# Designing a minibinder for an ASCH domain-containing protein from Pyramidobacter

Target sequence: MKALSVRQPYAWFIESGEKEVEYRTWKTDYRGDLLICASTNREPGIVEEFGVEGMKQCPAGVAVCVATLADIQPTEGIWGWILKNPRPVEYFPVKGKLHLFEVDDGLIRFSERRCKTPTELEQEPEFD

Starting binder: MDKEAFRKAIAEILNSINGRAYRFQIKIMVKRLIELGILPPESNSLEEIIEDLKEYIEEKKEEDEDDEEVEALEILLRLLRRQVKEERQ

Predicted complex (target, then binder):
């Protein structure tokens, strides 16, 4: 399956359905299912913004969900990747690569996991 | 640009984006740029901020560093350019 490396918490945001557009400076002709893989680096501030429960939703270095790349739309010189139907997978270690890469389909098992959403967990997010 | 004008421009970008996920992404990138001393400039326009950020991004691209950071900075750059374009129209 084609795979995309995404930094946490954005992989969690995709899994939850709250992030429907992933922005990239590059595009592809590929359409179909993408394995969303959480990269090894997380953004700072996850606990401050979403608490310890939010950090629990943000494993690193693992596959987290499958989403359908339905379209790519140009937006102000960048590309909006339209992602549909996120489906959680059982976590498994993935070594991410730049751009699209391949992961063995035999490693992919859909999960009954229900994650808490960013909206449910957000602390007072006032911009300073 | 002064600090207040910059905060207002960022607030308008944040308000134009649907969903909390995008607001978090922009907030973290702006905080990083403030920590790096790139933002806010004391007297620079949005155009000057954009040029400074563009130069910073090009330097980071030449380094063998985290491509996800460069990608996030390029997204911020594009959103700031959109804000400047809307203010001129």
């Amino acid at each position: 399956m084609k795979a995309l490396s995404v930094r946490q918490p954005y992989a969690w945001f995709i899994e939850s359905g709250e992030k429907e557009v992933e922005y990239r400076t590059w595009k592809t002709d590929y359409r179909g299912d993408l394995l969303i893989c959480a990269s090894t680096n997380r953004e700072p501030g996850i606990v401050e913004e979403f608490g310890v429960e939010g950090m629990k939703q943000c494993p690193a270095g693992v596959a987290v969900c499958v989403a359908t790349l339905a379209d790519i739309q140009p937006t102000e010189g960048i590309w909006g990747w339209i992602l549909k139907n996120p489906r959680p997978v059982e976590y498994f270690p993935v070594k991410g690569k730049l751009h699209l890469f391949e992961v063995d389909d035999g490693l992919i098992r859909f999960s009954e996991r229900r994650c808490k959403t960013p909206t449910e967990l957000e602390q007072e997010p006032e911009f300073d | 640009m002064d600090k207040e004008a910059f905060r207002k421009a960022i607030a308008e970008i944040l308000n134009s984006i649907n969903g909390r996920a995008y607001r978090f992404q922009i907030k973290i990138m702006v905080k990083r740029l403030i920590e790096l001393g790139i933002l806010p400039p004391e007297s620079n326009s949005l155009e000057e901020i954009i040029e400074d950020l563009k130069e910073y991004i090009e330097e980071k691209k030449e380094e063998d560093e985290d491509d996800e950071e460069v990608e996030a900075l390029e997204i911020l750059l594009r959103l700031l350019r959109r804000q400047v374009k809307e203010e001129r129209q």

Nothing here has been tested in an assay: every structure and every effect on binding is a model's prediction.

## The face of helix 2

The first variant carries K27R, in binder helix 2, and ranks about level with the starting design. Arginine keeps the lysine's salt bridge to target E49 and its packing against target F127, and also reaches target P125. Either positive side chain seems to serve, and the starting design remains the incumbent.

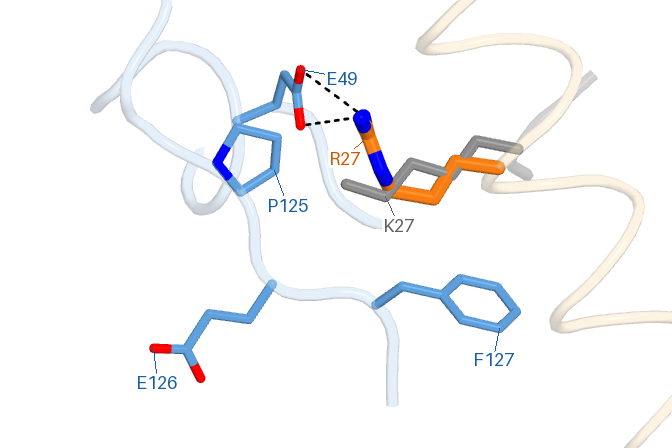
K27R beside target E49, P125, E126 and F127, with the old side chain in gray, the new one in orange and target residues in blue. Dashes in these pictures mark polar contacts in a single prediction; the discussion ignores those that don't recur across predictions.

Q25E and I28Q in helix 2, together with R82K in helix 4, rank lower. In the incumbent, binder Q25 rests on target Y10 and binder I28 on target P44, while binder R82 has no steady partner. The variant cannot be placed reliably on the target, so the responsible substitution is unclear.

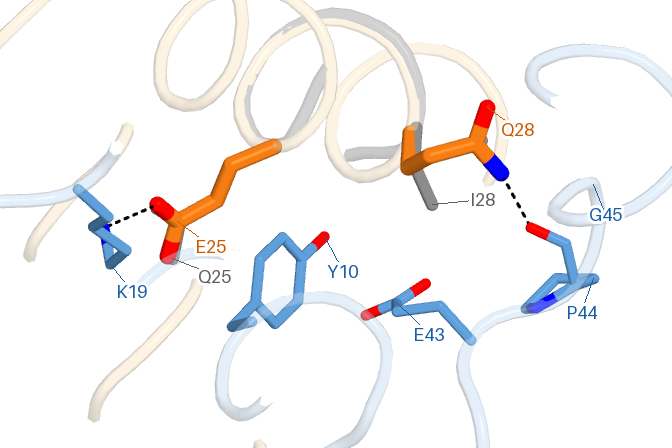
I28Q and Q25E with target Y10, K19, E43, P44 and G45.

Combining I10R in helix 1 with F24L in helix 2 also reduces predicted binding. Binder I10 lies against target F127, and binder F24 sits among target P9, Y10, F13, G45, E49 and F50. No dependable complex emerges. A charge at the first site or a smaller side chain at the second could each disturb nonpolar packing.

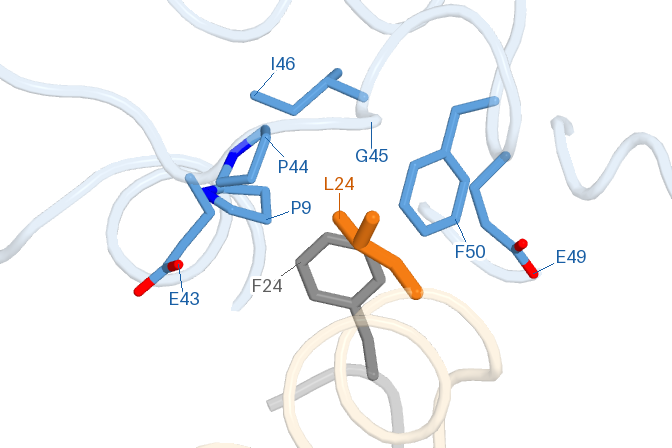
F24L among target P9, E43, P44, G45, I46, E49 and F50.

## The rim and the aromatic contacts

With A11N, I28E and R78Q, one in each of helices 1, 2 and 4, the design ranks higher and becomes the incumbent. Binder N11 packs against target F127 and hydrogen-bonds to its backbone, where alanine had no lasting contact. Binder E28 trades packing on target P44 for a hydrogen bond to the backbone of target G45, despite the like charge of target E43 nearby. Binder Q78 settles on target E76, which arginine only grazed.

Elsewhere, binder K31 gains a salt bridge to target E48, and binder E68 loses one to target R7. The new backbone hydrogen bonds may contribute, but no substitution can be credited alone.

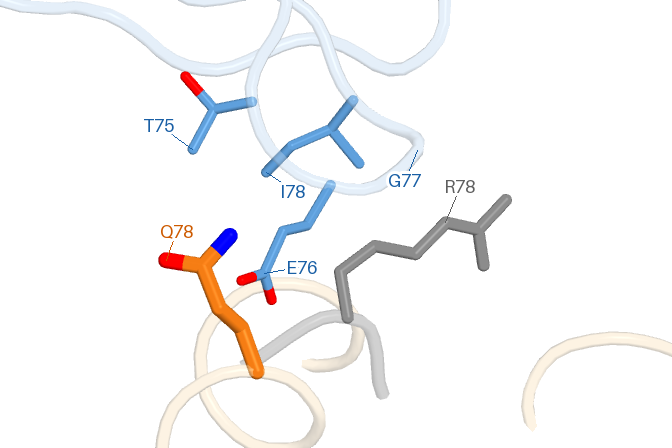
R78Q beside target T75, E76, G77 and I78.

Y22W, Q25E and E28D, all in helix 2, rank far worse. Binder Y22 had packed on target Y23 and hydrogen-bonded to the backbone of target V21. Tryptophan lacks its hydroxyl, aspartate may be too short to reach target G45, and glutamate puts a charge against target Y10. These remain possibilities, since the binder's placement is uncertain.

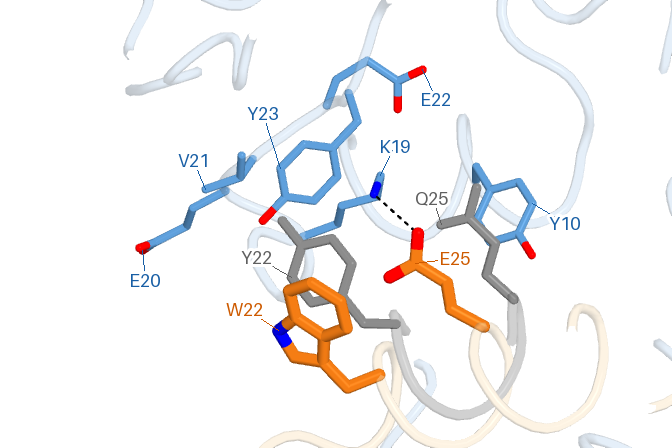
Y22W and Q25E with target Y10, K19, E20, V21, E22 and Y23.

Q78S leaves predicted binding essentially unchanged, and the incumbent stays. The smaller serine still touches target E76, which suggests that this helix 4 position does not need glutamine's length.

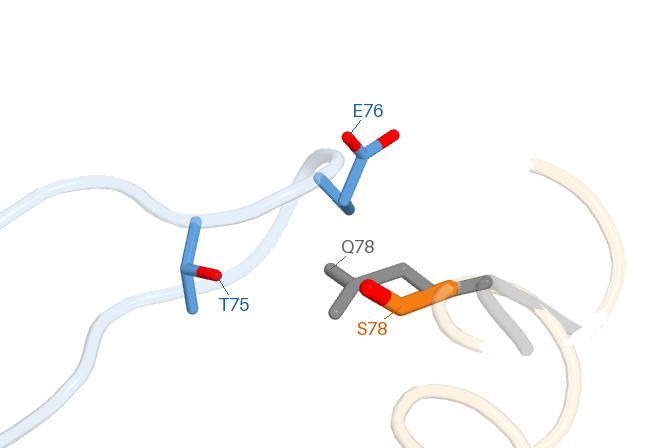
Q78S beside target T75 and E76.

Pairing E74Q with Q78I, both in helix 4, again gives about the same rank and is not kept. Binder Q74 packs on target I78 as the glutamate did, and the new isoleucine lies against target E76. Neither the negative charge at binder position 74 nor polarity at 78 appears necessary.

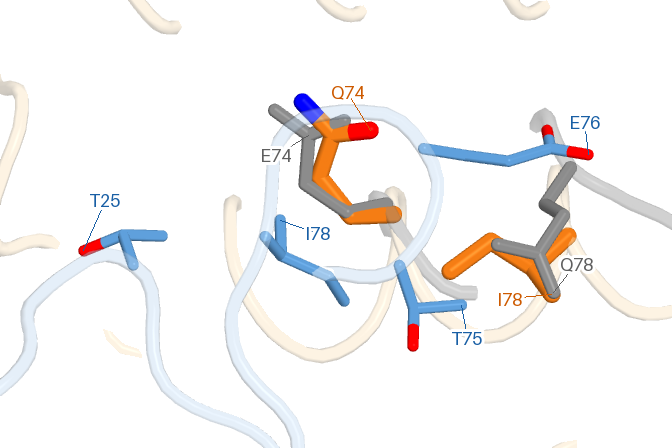
Q78I and E74Q with target T25, T75, E76 and I78.

On its own, F24W ranks worse. The binder's phenylalanine fits a pocket lined by target P9, Y10, F13, E43, G45, I46, E49 and F50, whereas the tryptophan variant has no well-defined position on the target. The pocket probably prefers phenylalanine's particular shape, so a larger aromatic ring is no substitute.

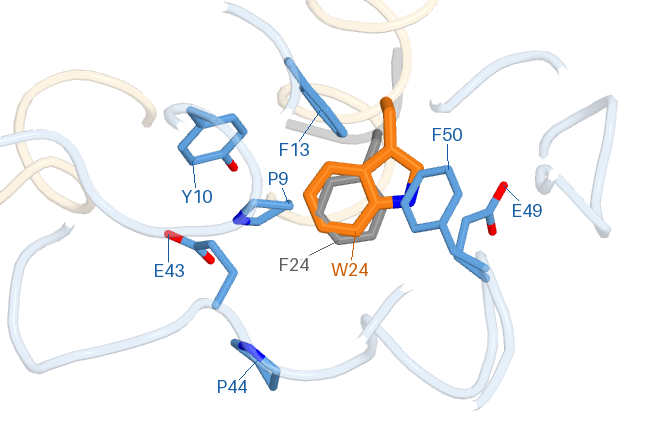
F24W among target P9, Y10, F13, E43, P44, E49 and F50.

Predicted binding is greatly reduced by Y22E, F24L and I34G in helix 2, and no reliable complex forms in the model. The variant removes the rings that met target Y23 and the pocket, and replaces a slight contact with target F127 by glycine, which tends to destabilize helices. Any of these could matter.

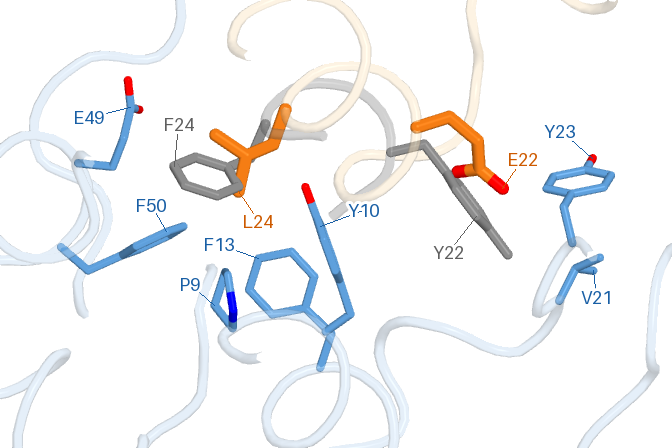
F24L and Y22E with target P9, Y10, F13, V21, Y23, E49 and F50.

## Charged and nonpolar contacts across the helices

I10R and N11I in helix 1, with E68Q in helix 4, rank far lower. The first two alter residues that hold target F127, and isoleucine has no side-chain group for hydrogen bonding. Binder E68 had packed on target V6 and R7, hydrogen-bonded to that arginine's backbone and formed a salt bridge with target R24, which neutral glutamine cannot do. With the variant's placement unresolved, these effects cannot be separated.

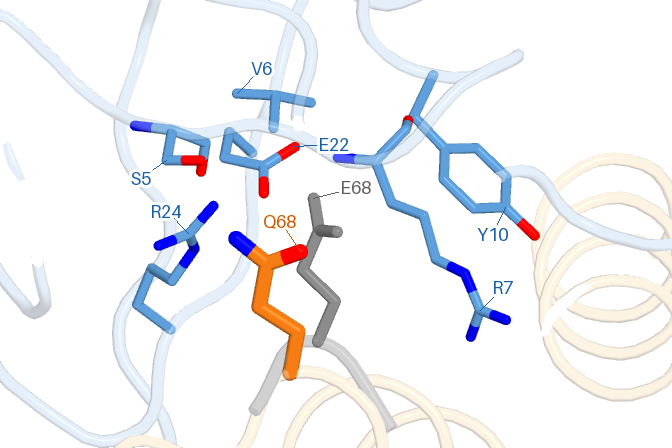
E68Q, laid onto the incumbent's pose, with target S5, V6, R7, Y10, E22 and R24.

The variant with R20K and K27R in helix 2 and E71V in helix 4 ranks better and takes over as incumbent. Binder K20 preserves packing on target T119 and the salt bridge to target E122. Binder R27 keeps the bridge to target E49 but loses the lysine's contacts with target E124, P125 and F127.

Binder V71 gives up a hydrogen bond to the backbone of target Y23, but packs on both target Y23 and R24 and removes a negative charge near target E22. Binder D67 also gains a hydrogen bond to the backbone of target T25. Since K27R alone made little difference earlier and R20K keeps its contacts, valine is a plausible source of the gain, though it is never tested alone.

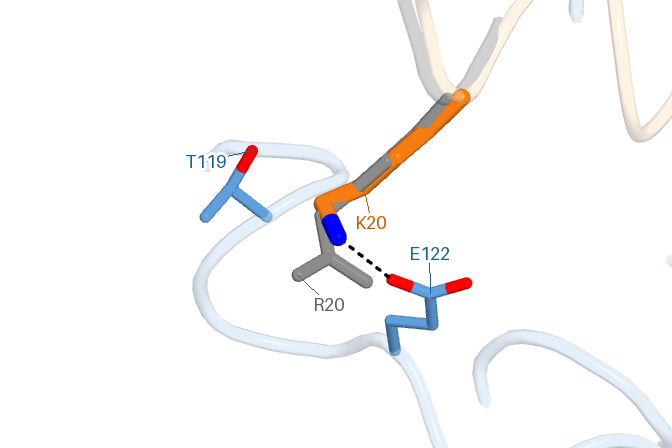
R20K beside target T119 and E122.

Together, F24N and R32I in helix 2 and I75V in helix 4 rank much worse, with no trustworthy pose. Asparagine is small and polar for the largely nonpolar pocket. Isoleucine cannot keep binder R32's salt bridge to target E43, and valine offers less surface to target Y23 and I78. Losing the pocket's phenylalanine is a likely contributor.

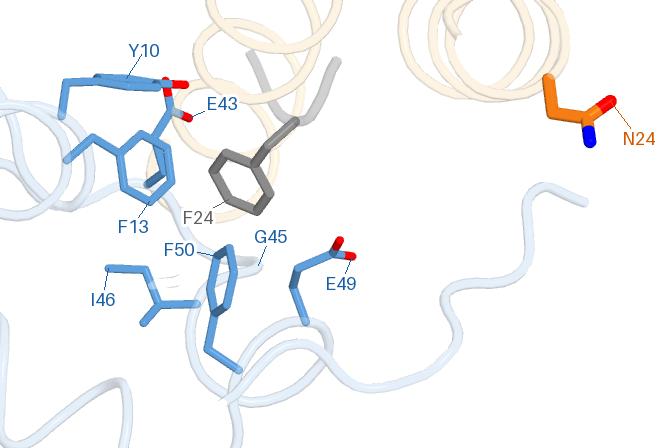
F24N, laid onto the incumbent's pose, with target Y10, F13, E43, G45, I46, E49 and F50.

The single substitution E74R in helix 4 ranks far lower. Arginine nevertheless keeps the packing on target I78 and adds hydrogen bonds to the backbone of target E76 and G77. Farther away, binder D66 loses its salt bridge to target R7 while binder E68 gains one. The contacts do not explain so large a drop, and they show that added hydrogen bonds need not mean a better design.

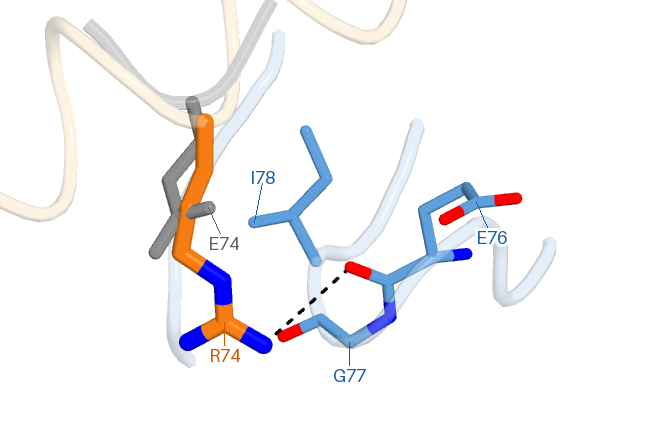
E74R beside target E76, G77 and I78.

N11Y, in helix 1, reduces predicted binding. The asparagine only brushes target F127 in this incumbent, and tyrosine finds no steady partner at all. Binder I34 also loses its packing on target F127, so the bulky ring may disturb how that residue nestles between the helices.

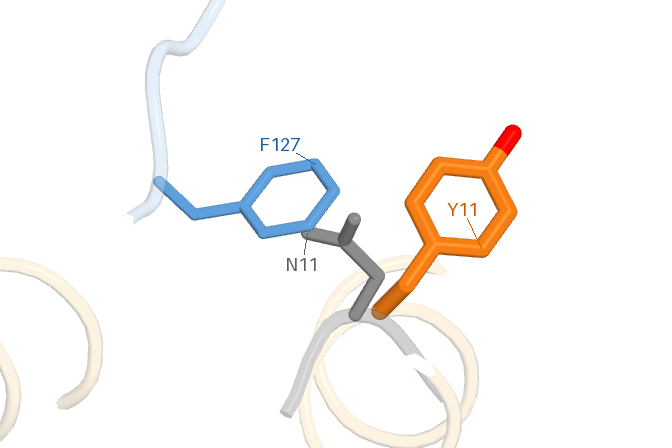
N11Y near target F127.

Predicted binding improves with I75L in helix 4, which is carried forward. Leucine meets the same target residues, Y23 and I78, but branches farther from the backbone and generally suits helices better. The arrangement shifts too: binder K20 replaces binder F24 against target F13, binder Q78 hydrogen-bonds to the backbone of target T75, and binder Y22 loses its contacts. A better fit or a steadier helix could account for the gain.

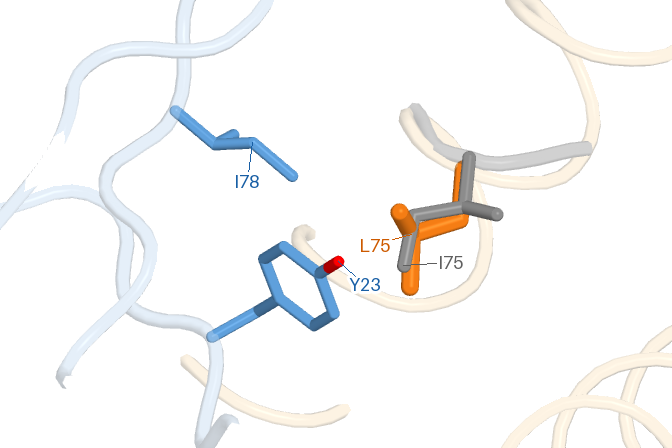
I75L against target Y23 and I78.

I10T in helix 1 and E69D in helix 4 rank higher together, giving a new incumbent. Threonine, β-branched like isoleucine, still packs on target F127. Binder D69 forms a salt bridge with target R7, where the longer glutamate had no stable contact. That pairing is the visible gain, although threonine may also contribute.

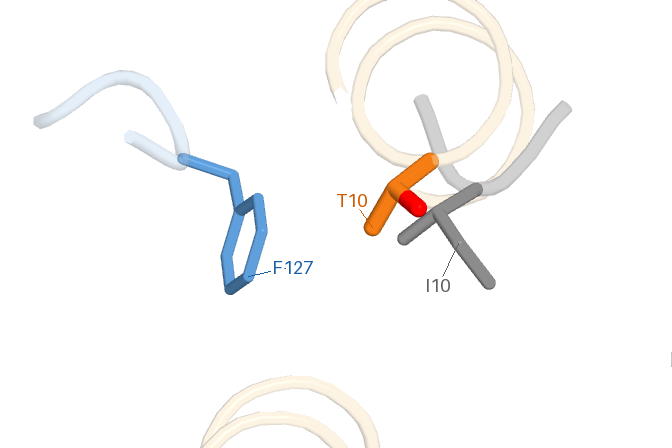
I10T against target F127.

## Salt bridges and the target's loops

K31R in helix 2, with D69V and V70T in helix 4, ranks far worse and leaves the complex poorly defined. Arginine could in principle keep binder K31's salt bridge to target E48. Valine cannot keep binder D69's bridge to target R7, and threonine changes the packing on target T25. Two adjacent β-branched residues may also strain the helix.

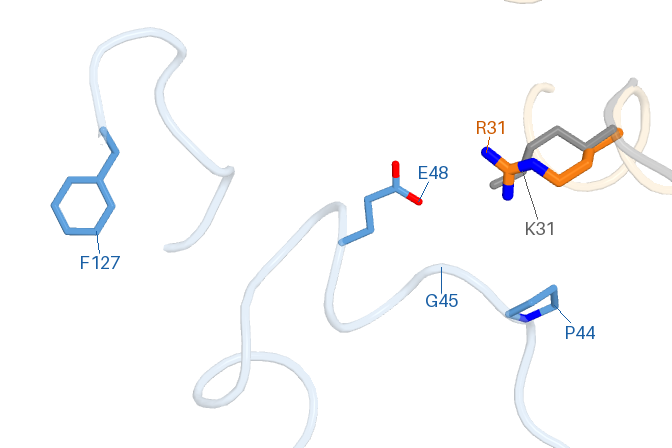
K31R with target P44, G45, E48 and F127.

Predicted binding is about unchanged with R7H in binder helix 1, so the incumbent stands. Where arginine packed on target D128, histidine hydrogen-bonds to that residue's backbone and packs on target F127. Binder N11 and N15 also reach target E126. Extra contacts with this terminal loop bring no evident benefit here.

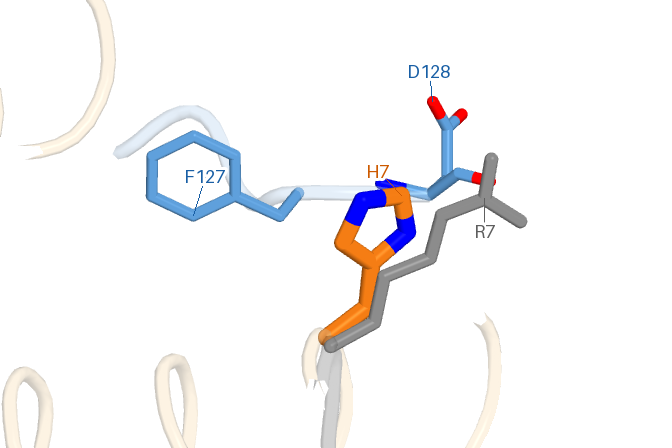
Binder R7H beside target F127 and D128.

A variant combining T10L in helix 1 with Q25E and E28Q in helix 2 ranks much lower. Binder L10 loses steady contact with target F127. Binder E25 stays on target Y10 and gains a salt bridge to target K19. Binder Q28 removes the like-charge pairing with target E43 but loses the hydrogen bond to target G45, and binder F24 no longer packs on target I46. The lost contacts may outweigh the more favorable charges. Every variant containing Q25E ranks lower, but it never appears alone.

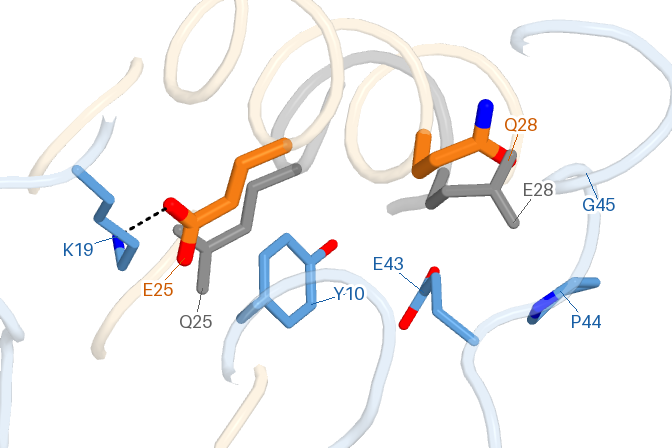
E28Q and Q25E with target Y10, K19, E43, P44 and G45.

## The whole interface

The best design carries I10T, A11N, R20K, K27R, I28E, E69D, E71V, I75L and R78Q. It ranks far higher than the start, and its interface is predicted with confidence.

Final binder: MDKEAFRKATNEILNSINGKAYRFQIREMVKRLIELGILPPESNSLEEIIEDLKEYIEEKKEEDEDDEDVVALELLLQLLRRQVKEERQ

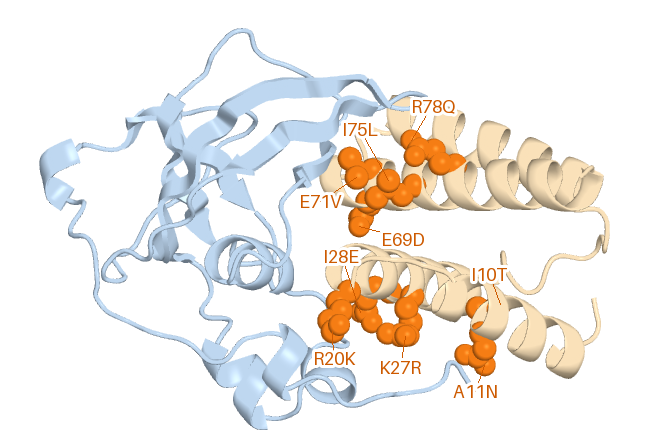
The final complex, with the target in pale blue, the binder in pale orange and side chains that differ from the start as orange spheres.

The predictions favor phenylalanine at binder position 24, in the pocket around target P9, Y10, I46 and F50. Tryptophan ranks lower there, as do the combinations containing leucine or asparagine. Along the same helix, binder K20, R23, R27, K31 and R32 supply positive partners for target E122, E49, E48 and E43, while binder Q25 rests on target Y10 and binder E28 hydrogen-bonds to the backbone of target G45.

On helix 4, the favored pattern is acidic residues at binder positions 66, 68 and 69, facing target R7 and R24, followed by nonpolar V71 and L75 against target Y23. Binder position 78 tolerates glutamine, serine or isoleucine. Target F127 is held by binder T10, N11, L14, V30 and I34, with compact side chains apparently preferred at 10 and 11.

The predictions argue against tryptophan at binder position 24, tyrosine at 11 and arginine at 74, each tested alone. Arginine at 10 and glutamate at 25 are also best avoided, though that evidence comes only from combined substitutions.